Side-chain chemistry of a nanobody against a Naegleria ADF-H domain-containing protein

A surface rich in carboxylates is hard to cover, because a binder must make up for the water it strips from each charged group. The site considered here, on an ADF-H domain-containing protein from Naegleria, poses this problem across helices, strands and loops, with nonpolar and basic side chains scattered among the acids.

Target sequence: MMLQTHVDDSILQAFTSMKMGKGSYKDHKMLVLAMNENALHIDEELSNASSLEALAEQLPMDHTRYICYHLHFEKPASSSLPDTASEGLRSKIIFIVWCPSKVSVKEKFQVAATSKTVKDKLNGIFVTHHASSKSDLEEGPMIERCLAIMK

Starting nanobody sequence: EVQLLESGGGEVQPGGSLRLSCAASGFTFSSDPMSWYRQAPGKQREWVSTISSRGTANYAESVKGRFTISRDNAKNTLYLQMSSLRAEDTAVYYCAKRRRYASGSYNRDRDYYWGQGTLVTVKP

Computed backbone of the complex, before any changes:
């Protein structure tokens, strides 16, 4: 029997606040969601982490988290385009699915459906990034992927 | 066994200050992030502040600019300096450390080690 994942209005409001830079989450670098009894809840402490490095110190090694990360980076000028090729500061929201190896089989089976529900409800996610260890939470590879897509 | 013991609570007038302490033992204090939580009567426990192992601090919006978290790794002690206290800051304050391995679904009570708490009362 499949259970329905619920995304509460408070999560939609927090995400929009972070994306638009207005309201209670305007200065947040991330919105971190935890699954509890088939409903997603905001993990307020983790959502207030100052960096991916700080987040990694606190992530559980046996439970999932769904992270909307506001990645800021510089886009270099393209040498293969006309002189008007854009450069400058960019920001993108990366959807990080934290699913380390010790997560239960039951919780692992929920990941695909939960991820789809989040992406359907939260407009503006640029890419999805899967992470199973602390080394998967480095900005460099995320920036490289963003730059490759933005060509 | 992880043990956390808070102290420094008391009664204070609005606008006043208090400094809370948490004596920690049973783990390598300097290697772990540490947090303060609080619980007002009839409400759920809420996050107040976290300090990383490297000393980087983060705060709930309701306390930013008024509270300062700090740690003394040589004394295995966590601190919360509270200033400009308001009636809504009245709560039992808990020192907290996240468990390395949590069981079951996300549950804050089971995911952390908690102290017994220290009461802060801000008189109306």
């Amino acid at each position: 029997m499949m259970l329905q994942t619920h995304v509460d209005d408070s999560i939609l409001q927090a995400f929009t606040s972070m994306k638009m830079g207005k309201g209670s989450y305007k200065d947040h670098k991330m919105l971190v969601l935890a699954m509890n009894e088939n409903a997603l809840h905001i993990d307020e402490e983790l959502s207030n982490a100052s960096s991916l490095e700080a987040l990694a110190e606190q992530l559980p090694m046996d439970h999932t988290r769904y992270i909307c990360y506001h990645l800021h980076f510089e886009k270099p000028a393209s040498s293969s385009l006309p002189d008007t090729a854009s450069e400058g500061l960019r920001s993108k929201i990366i959807f990080i699915v934290w699913c380390p190896s010790k997560v239960s089989v039951k919780e692992k089976f929920q990941v695909a459906a939960t991820s789809k529900t989040v992406k359907d409800k939260l407009n503006g996610i640029f890419v999805t990034h899967h992470a199973s260890s602390k080394s998967d939470l480095e900005e460099g590879p995320m920036i490289e992927r963003c730059l490759a897509i933005m060509k | 066994e992880v043990q956390l013991l808070e102290s420094g609570g008391g009664e204070v007038q609005p606008g006043g200050s208090l400094r809370l302490s948490c004596a920690a033992s049973g783990f390598t204090f300097s290697s772990d992030p540490m947090s303060w939580y609080r619980q007002a009567p009839g409400k759920q426990r809420e996050w107040v502040s976290t300090i990383s192992s490297r000393g980087t601090a983060n705060y709930a919006e309701s306390v930013k600019g008024r509270f300062t978290i700090s740690r003394d790794n040589a004394k295995n002690t966590l601190y919360l300096q509270m200033s400009s206290l308001r009636a809504e800051d009245t709560a039992v304050y808990y020192c907290a450390k996240r468990r390395r391995y949590a069981s079951g679904s996300y549950n804050r009570d089971r995911d952390y080690y908690w102290g017994q708490g220290t009461l802060v009362t801000v008189k109306p």

None of these nanobodies has been made or assayed, so all structures and outcomes are predictions. Residues are numbered sequentially along each chain, without an antibody numbering scheme.

In the starting model, the binder's Ser35, Tyr37, Thr50, Arg98 and Tyr112 converge on target Glu45. CDR2 faces target Glu53 and Glu57, while CDR3 follows the target loop from Met61 to His63. Each variant is built on and compared with the baseline, the best design up to that point.

1. With R98H, the modelled interface deteriorates sharply. The CDR3 arginine forms salt bridges with target Asp43 and Glu45, lies against Leu46 and Gln58, and hydrogen bonds to the Gln58 backbone. Histidine, shorter and mostly neutral, probably cannot span the two acids, and the variant has no reliable placement on the target.

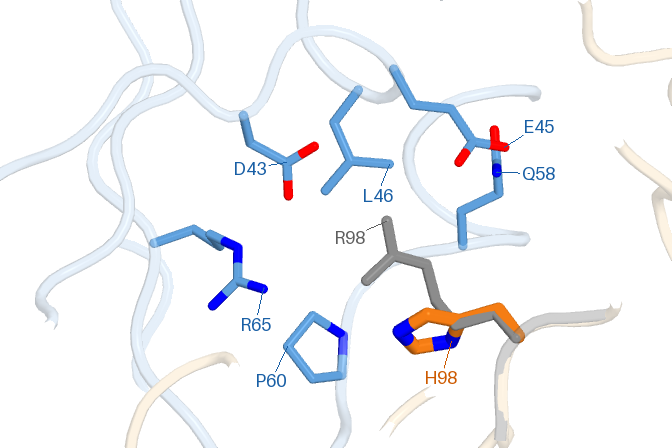
R98H is laid onto the baseline pose, with the old side chain gray, the new one orange and target residues, including Asp43 and Glu45, blue. These views use one predicted model apiece and draw its polar contacts as dashes; a bond that most other predictions lack is treated as absent in the text.

2. P33Q/S105Q also makes the modelled interface deteriorate greatly. Pro33 in CDR1 rests against target Glu57 and Gln58, whereas Ser105 in CDR3 only grazes target Asn36, Glu37 and His63. Losing the compact, rigid proline is a plausible cause, but the substitutions come together and the resulting pose is uncertain.

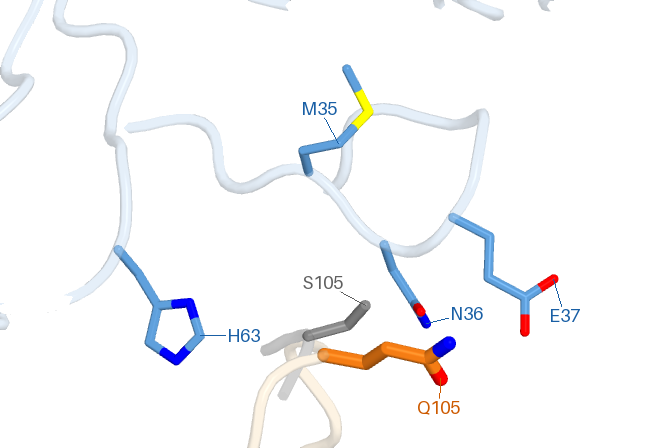
S105Q is shown beside target Met35, Asn36, Glu37 and His63.

3. Under P33T/S105W, the modelled interface deteriorates severely, and no dependable pose emerges. Threonine lacks the ring that meets the target helix, and tryptophan adds bulk where serine has little contact. Either change could be responsible.

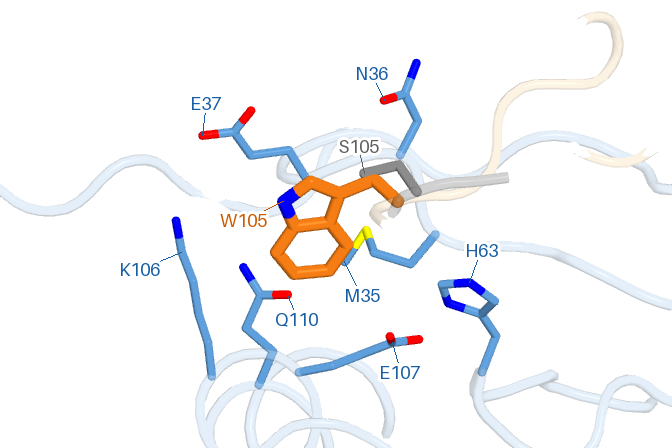
S105W appears among target residues including Asn36, His63, Lys106 and Gln110.

4. R98F/S105P brings a large deterioration of the modelled interface. Phenylalanine cannot pair with target Asp43 and Glu45, and proline restricts the CDR3 backbone. The docking is too uncertain to read, but the result agrees with variant 1 in suggesting a need for arginine's charge and reach.

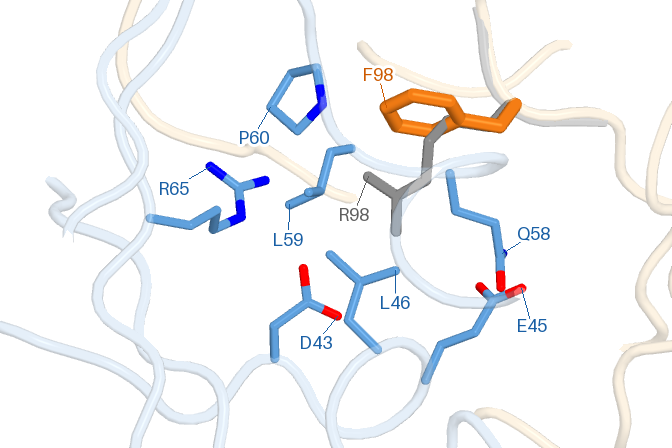
R98F is laid onto the baseline pose near target Asp43, Glu45, Leu46 and Gln58.

5. S52T/R100M improves the modelled interface and becomes the baseline. In CDR2, Thr52 brushes target Ala54 as well as Glu57. In CDR3, Met100 skims target Pro60, Met61 and Asp62, where arginine skims only Met61. Extra nonpolar surface may suit these neighbours, although such light contacts do not explain the gain.

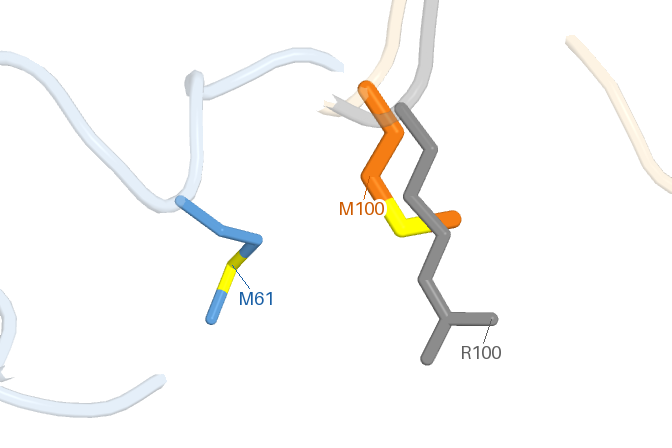
R100M is shown next to target Met61.

6. The modelled interface improves with R54K, which is carried forward. Arginine and lysine at this CDR2 position both form a salt bridge with target Glu53. Lysine's more compact charged group may fit better, but the contacts reveal no clear difference.

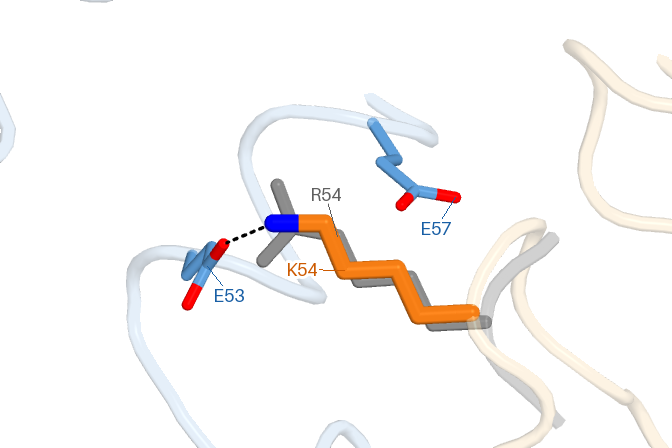
R54K is drawn with target Glu53 and Glu57.

7. With S103D/Y106H, the modelled interface deteriorates. In CDR3, Tyr106 lies against target Ala34 and Arg65, and Ser103 lightly touches target His63. Neither replacement holds a steady contact. The smaller ring may cost packing, and aspartate may be unwelcome near target Asp62, but the two effects cannot be separated.

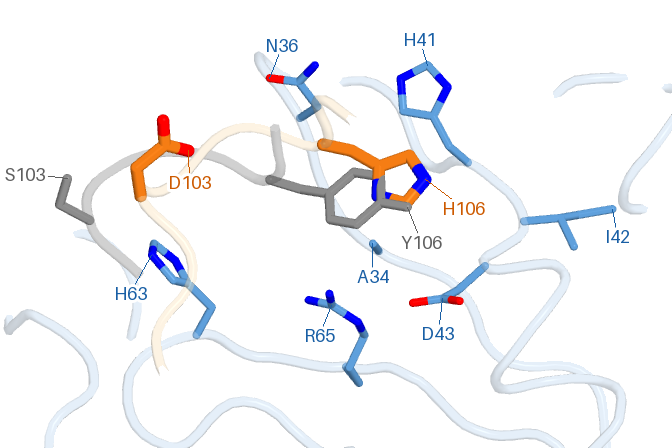
S103D/Y106H appears with target residues including Ala34, Asn36, His63 and Arg65.

8. T56N/Y101H causes the modelled interface to deteriorate. Binder position 56 in CDR2 just reaches target Ser50 with either residue. Tyr101 in CDR3, however, covers target Met61, Asp62 and Lys102, while histidine merely grazes Asp62. This loss probably outweighs the packing and hydrogen bond that binder Asn58 gains with target Asn48.

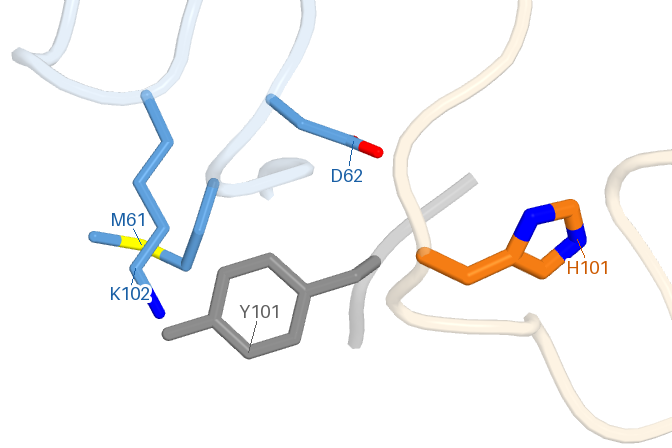
Y101H is shown with target Met61, Asp62 and Lys102.

9. For R98D/M100Y, the modelled interface deteriorates steeply, leaving no credible pose. Aspartate would face target Asp43 and Glu45 with a like charge, so repulsion is a likely cause. Tyrosine might also disturb the main-chain hydrogen bond that binder Met100 makes with target Met61 in the current baseline.

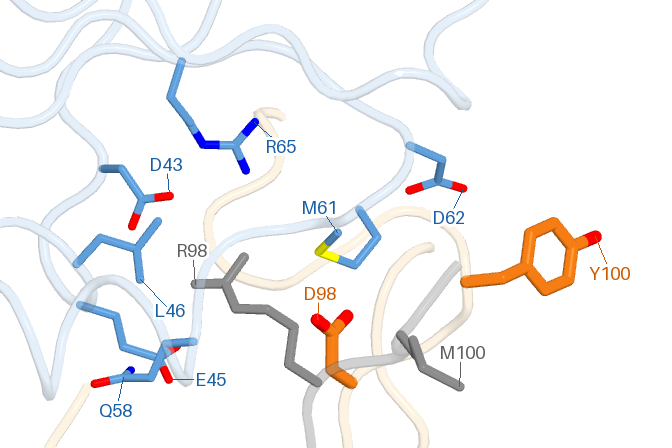
R98D/M100Y is drawn with target residues including Asp43, Glu45 and Met61.

10. S103G/G104A improves the modelled interface, and both substitutions join the baseline. The backbone of binder Gly103 hydrogen bonds to target Asp62 and His63, while position 104 gives up its bond to His63. Binder Tyr106 gains packing against target Asn36, and binder Asp111 gains a salt bridge with target Arg65. Moving the flexible glycine one place earlier may let CDR3 follow the target loop more closely.

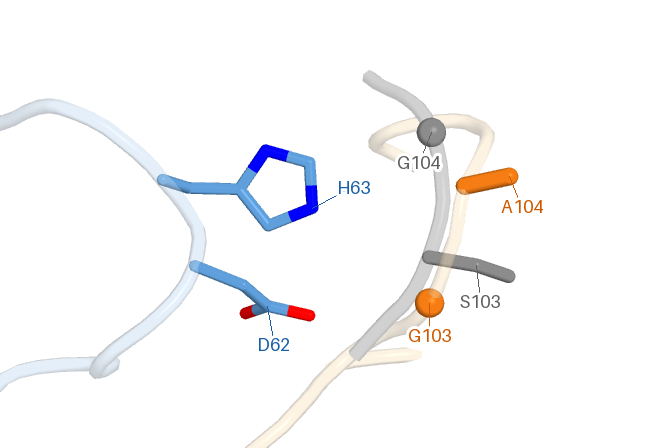
S103G/G104A appears beside target Asp62 and His63.

11. When Y101W is introduced, the modelled interface deteriorates. Tryptophan covers target Met61, Asp62 and Lys102 just as tyrosine does, but the salt bridge from binder Asp111 to target Arg65 disappears. The larger ring may fit only by displacing another part of CDR3.

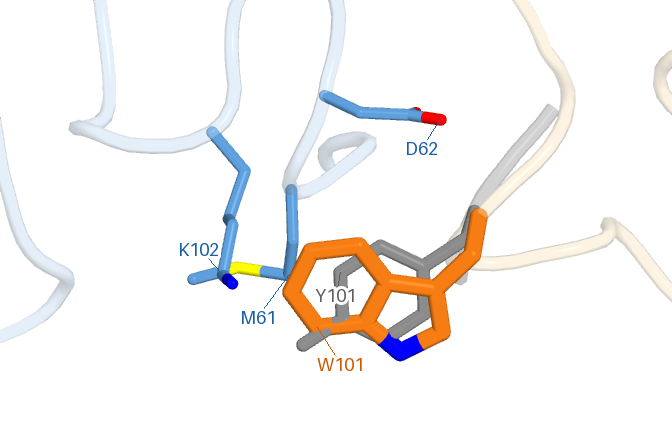
Y101W is drawn with target Met61, Asp62 and Lys102.

12. The modelled interface deteriorates greatly with N58Y/M100S. Asn58 in CDR2 hydrogen bonds to the backbone of target Asn48. Tyrosine still lies against that residue and reaches target Ala49, but bonds to target Gln58 instead. Binder Ser100 loses methionine's packing and main-chain bond with target Met61. The nanobody shifts, parting its Tyr106 and Asp111 from target Asn36 and Arg65, and either substitution could be the cause.

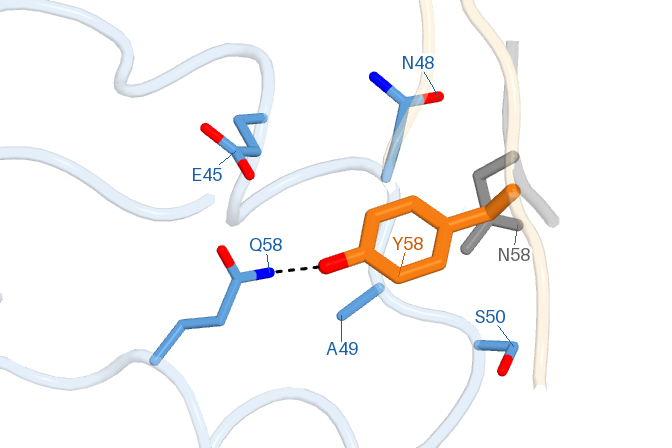
N58Y is shown among target Glu45, Asn48, Ala49, Ser50 and Gln58.

13. S35I/N58L leads to a severe deterioration of the modelled interface, with no trustworthy placement. Ser35 in CDR1 hydrogen bonds to target Glu45, and binder Asn58 to the backbone of target Asn48. Hydrocarbon side chains can supply neither bond, and probably leave these polar groups short of partners.

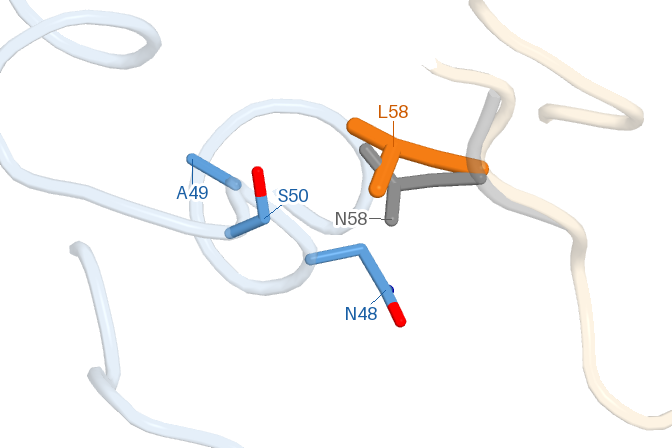
N58L is laid onto the baseline pose beside target Asn48, Ala49 and Ser50.

14. With G103Y, the modelled interface deteriorates. Tyrosine forfeits glycine's backbone bonds to target Asp62 and His63, and the binder also loses packing on target Asn36 and Gln58 and the salt bridge to Arg65. New contacts, including a backbone bond from binder Ala104 to target His63, do not compensate. The loop conformation here seems to suit glycine.

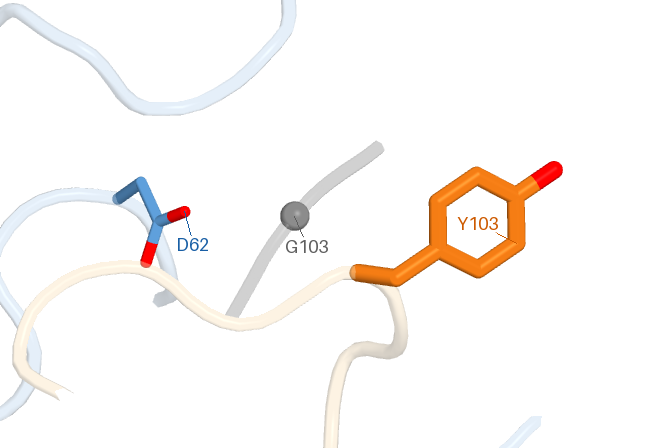
G103Y appears next to target Asp62.

15. Y101S makes the modelled interface deteriorate. Serine offers a backbone hydrogen bond to target Asp62 in place of the ring's broad packing. Binder Arg98 also loses its contacts with target Asp43 and Leu46, and binder Met100 its bond to target Met61. The tyrosine therefore appears to help position its CDR3 neighbours.

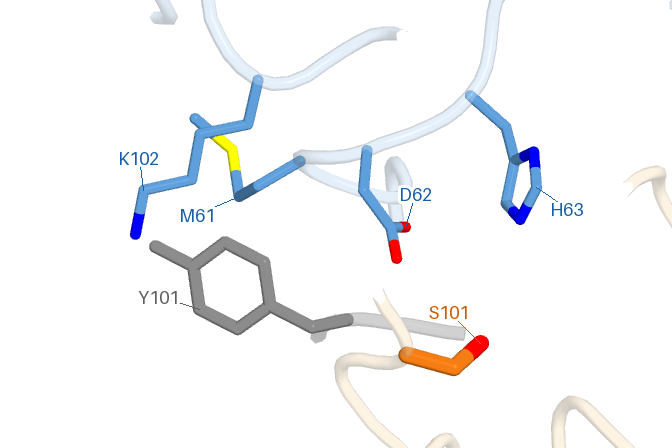
Y101S is shown with target Met61, Asp62, His63 and Lys102.

16. Under A102R, the modelled interface deteriorates sharply. This CDR3 position keeps its backbone bond to target Asp62 and adds packing against target Pro60. The new positive charge, however, sits near target Arg65, whose salt bridge with binder Asp111 is lost. Local repulsion is the likely explanation, even on a mostly acidic site.

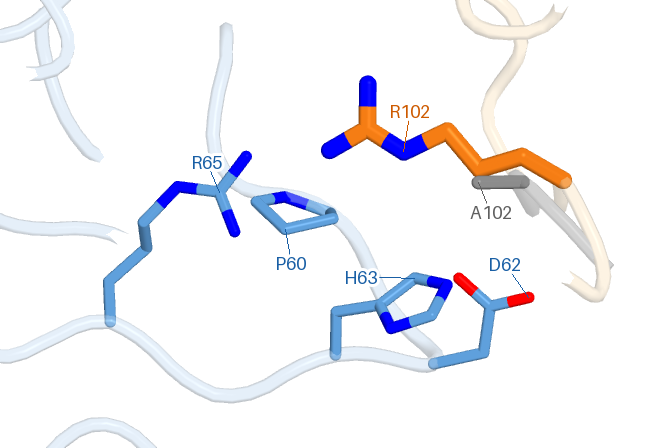
A102R is drawn among target Pro60, Asp62, His63 and Arg65.

17. With Y112N, the modelled interface improves, and the substitution is kept. The CDR3 tyrosine both hydrogen bonds to and lies against target Glu45, which asparagine scarcely reaches. Binder Tyr37 and Arg98 now close against Glu45, and binder Arg108 meets target His41, although binder Thr50 loses packing on Glu45 and binder Ser53 a backbone bond to target Glu57. A smaller residue may give its neighbours room to settle.

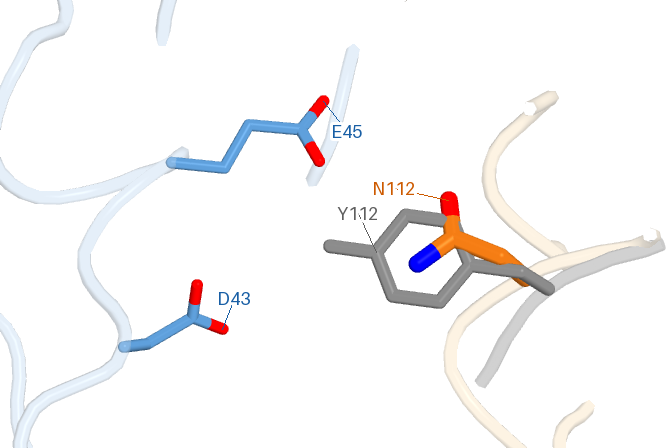
Y112N appears beside target Asp43 and Glu45.

18. S53T/Y101S produces a large deterioration of the modelled interface. Thr53 in CDR2 adds packing and a backbone bond to target Glu57, but binder Ser101 retains only a faint contact with target Asp62. Packing around target Glu45 and Gln58 also thins. Variant 15 points to the missing ring as a contributor, though threonine's own effect is not isolated.

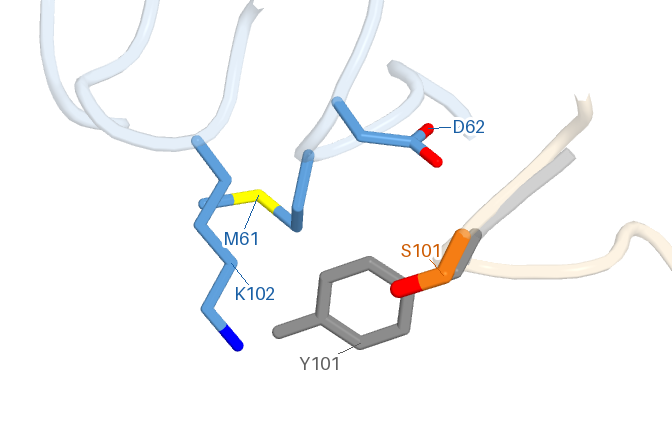
Y101S is drawn with target Met61, Asp62 and Lys102.

The best design overall is variant 17, which carries S52T/R54K/R100M/S103G/G104A/Y112N. Its modelled interface is greatly improved over the start and is predicted with confidence.

Final nanobody sequence: EVQLLESGGGEVQPGGSLRLSCAASGFTFSSDPMSWYRQAPGKQREWVSTITSKGTANYAESVKGRFTISRDNAKNTLYLQMSSLRAEDTAVYYCAKRRMYAGASYNRDRDNYWGQGTLVTVKP

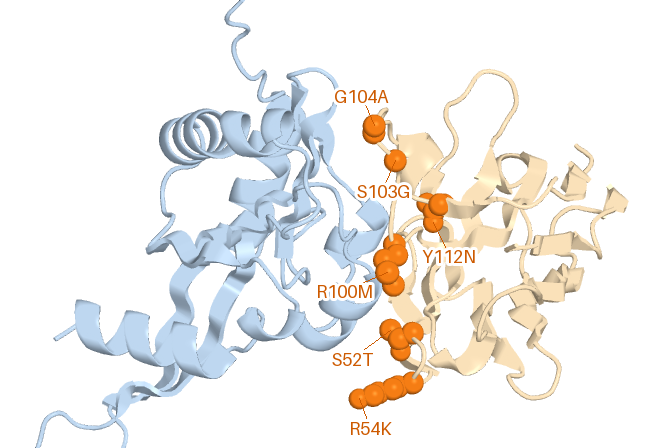
The whole final complex is shown with the target pale blue, the binder pale orange and the side chains that differ from the start as orange spheres.

The predictions favor a binder that meets target Asp43 and Glu45 with a long, positive arginine at 98 and surrounds Glu45 with hydroxyl groups from its Ser35, Tyr37 and Thr50. Binder Trp47 supplies aromatic packing alongside, and asparagine suits position 112 better than tyrosine. Along the helical part of the site, the favored binder sets Lys54 against target Glu53, Pro33 and Ser53 against target Glu57, and Asn58 against target Asn48. Of these four positions, only 54 is varied alone.

At the target loop from Met61 to His63, the models favor packing and backbone hydrogen bonds from CDR3: methionine at 100, tyrosine at 101, a small alanine at 102 and glycine at 103, followed by alanine. Binder Tyr106, Arg108 and Asp111 extend the interface onto the target's strands. The changes to avoid are removing the positive charge at 98, adding one near target Arg65, making the polar pair at 35 and 58 hydrophobic, shrinking or enlarging the ring at 101, and putting bulk at 103.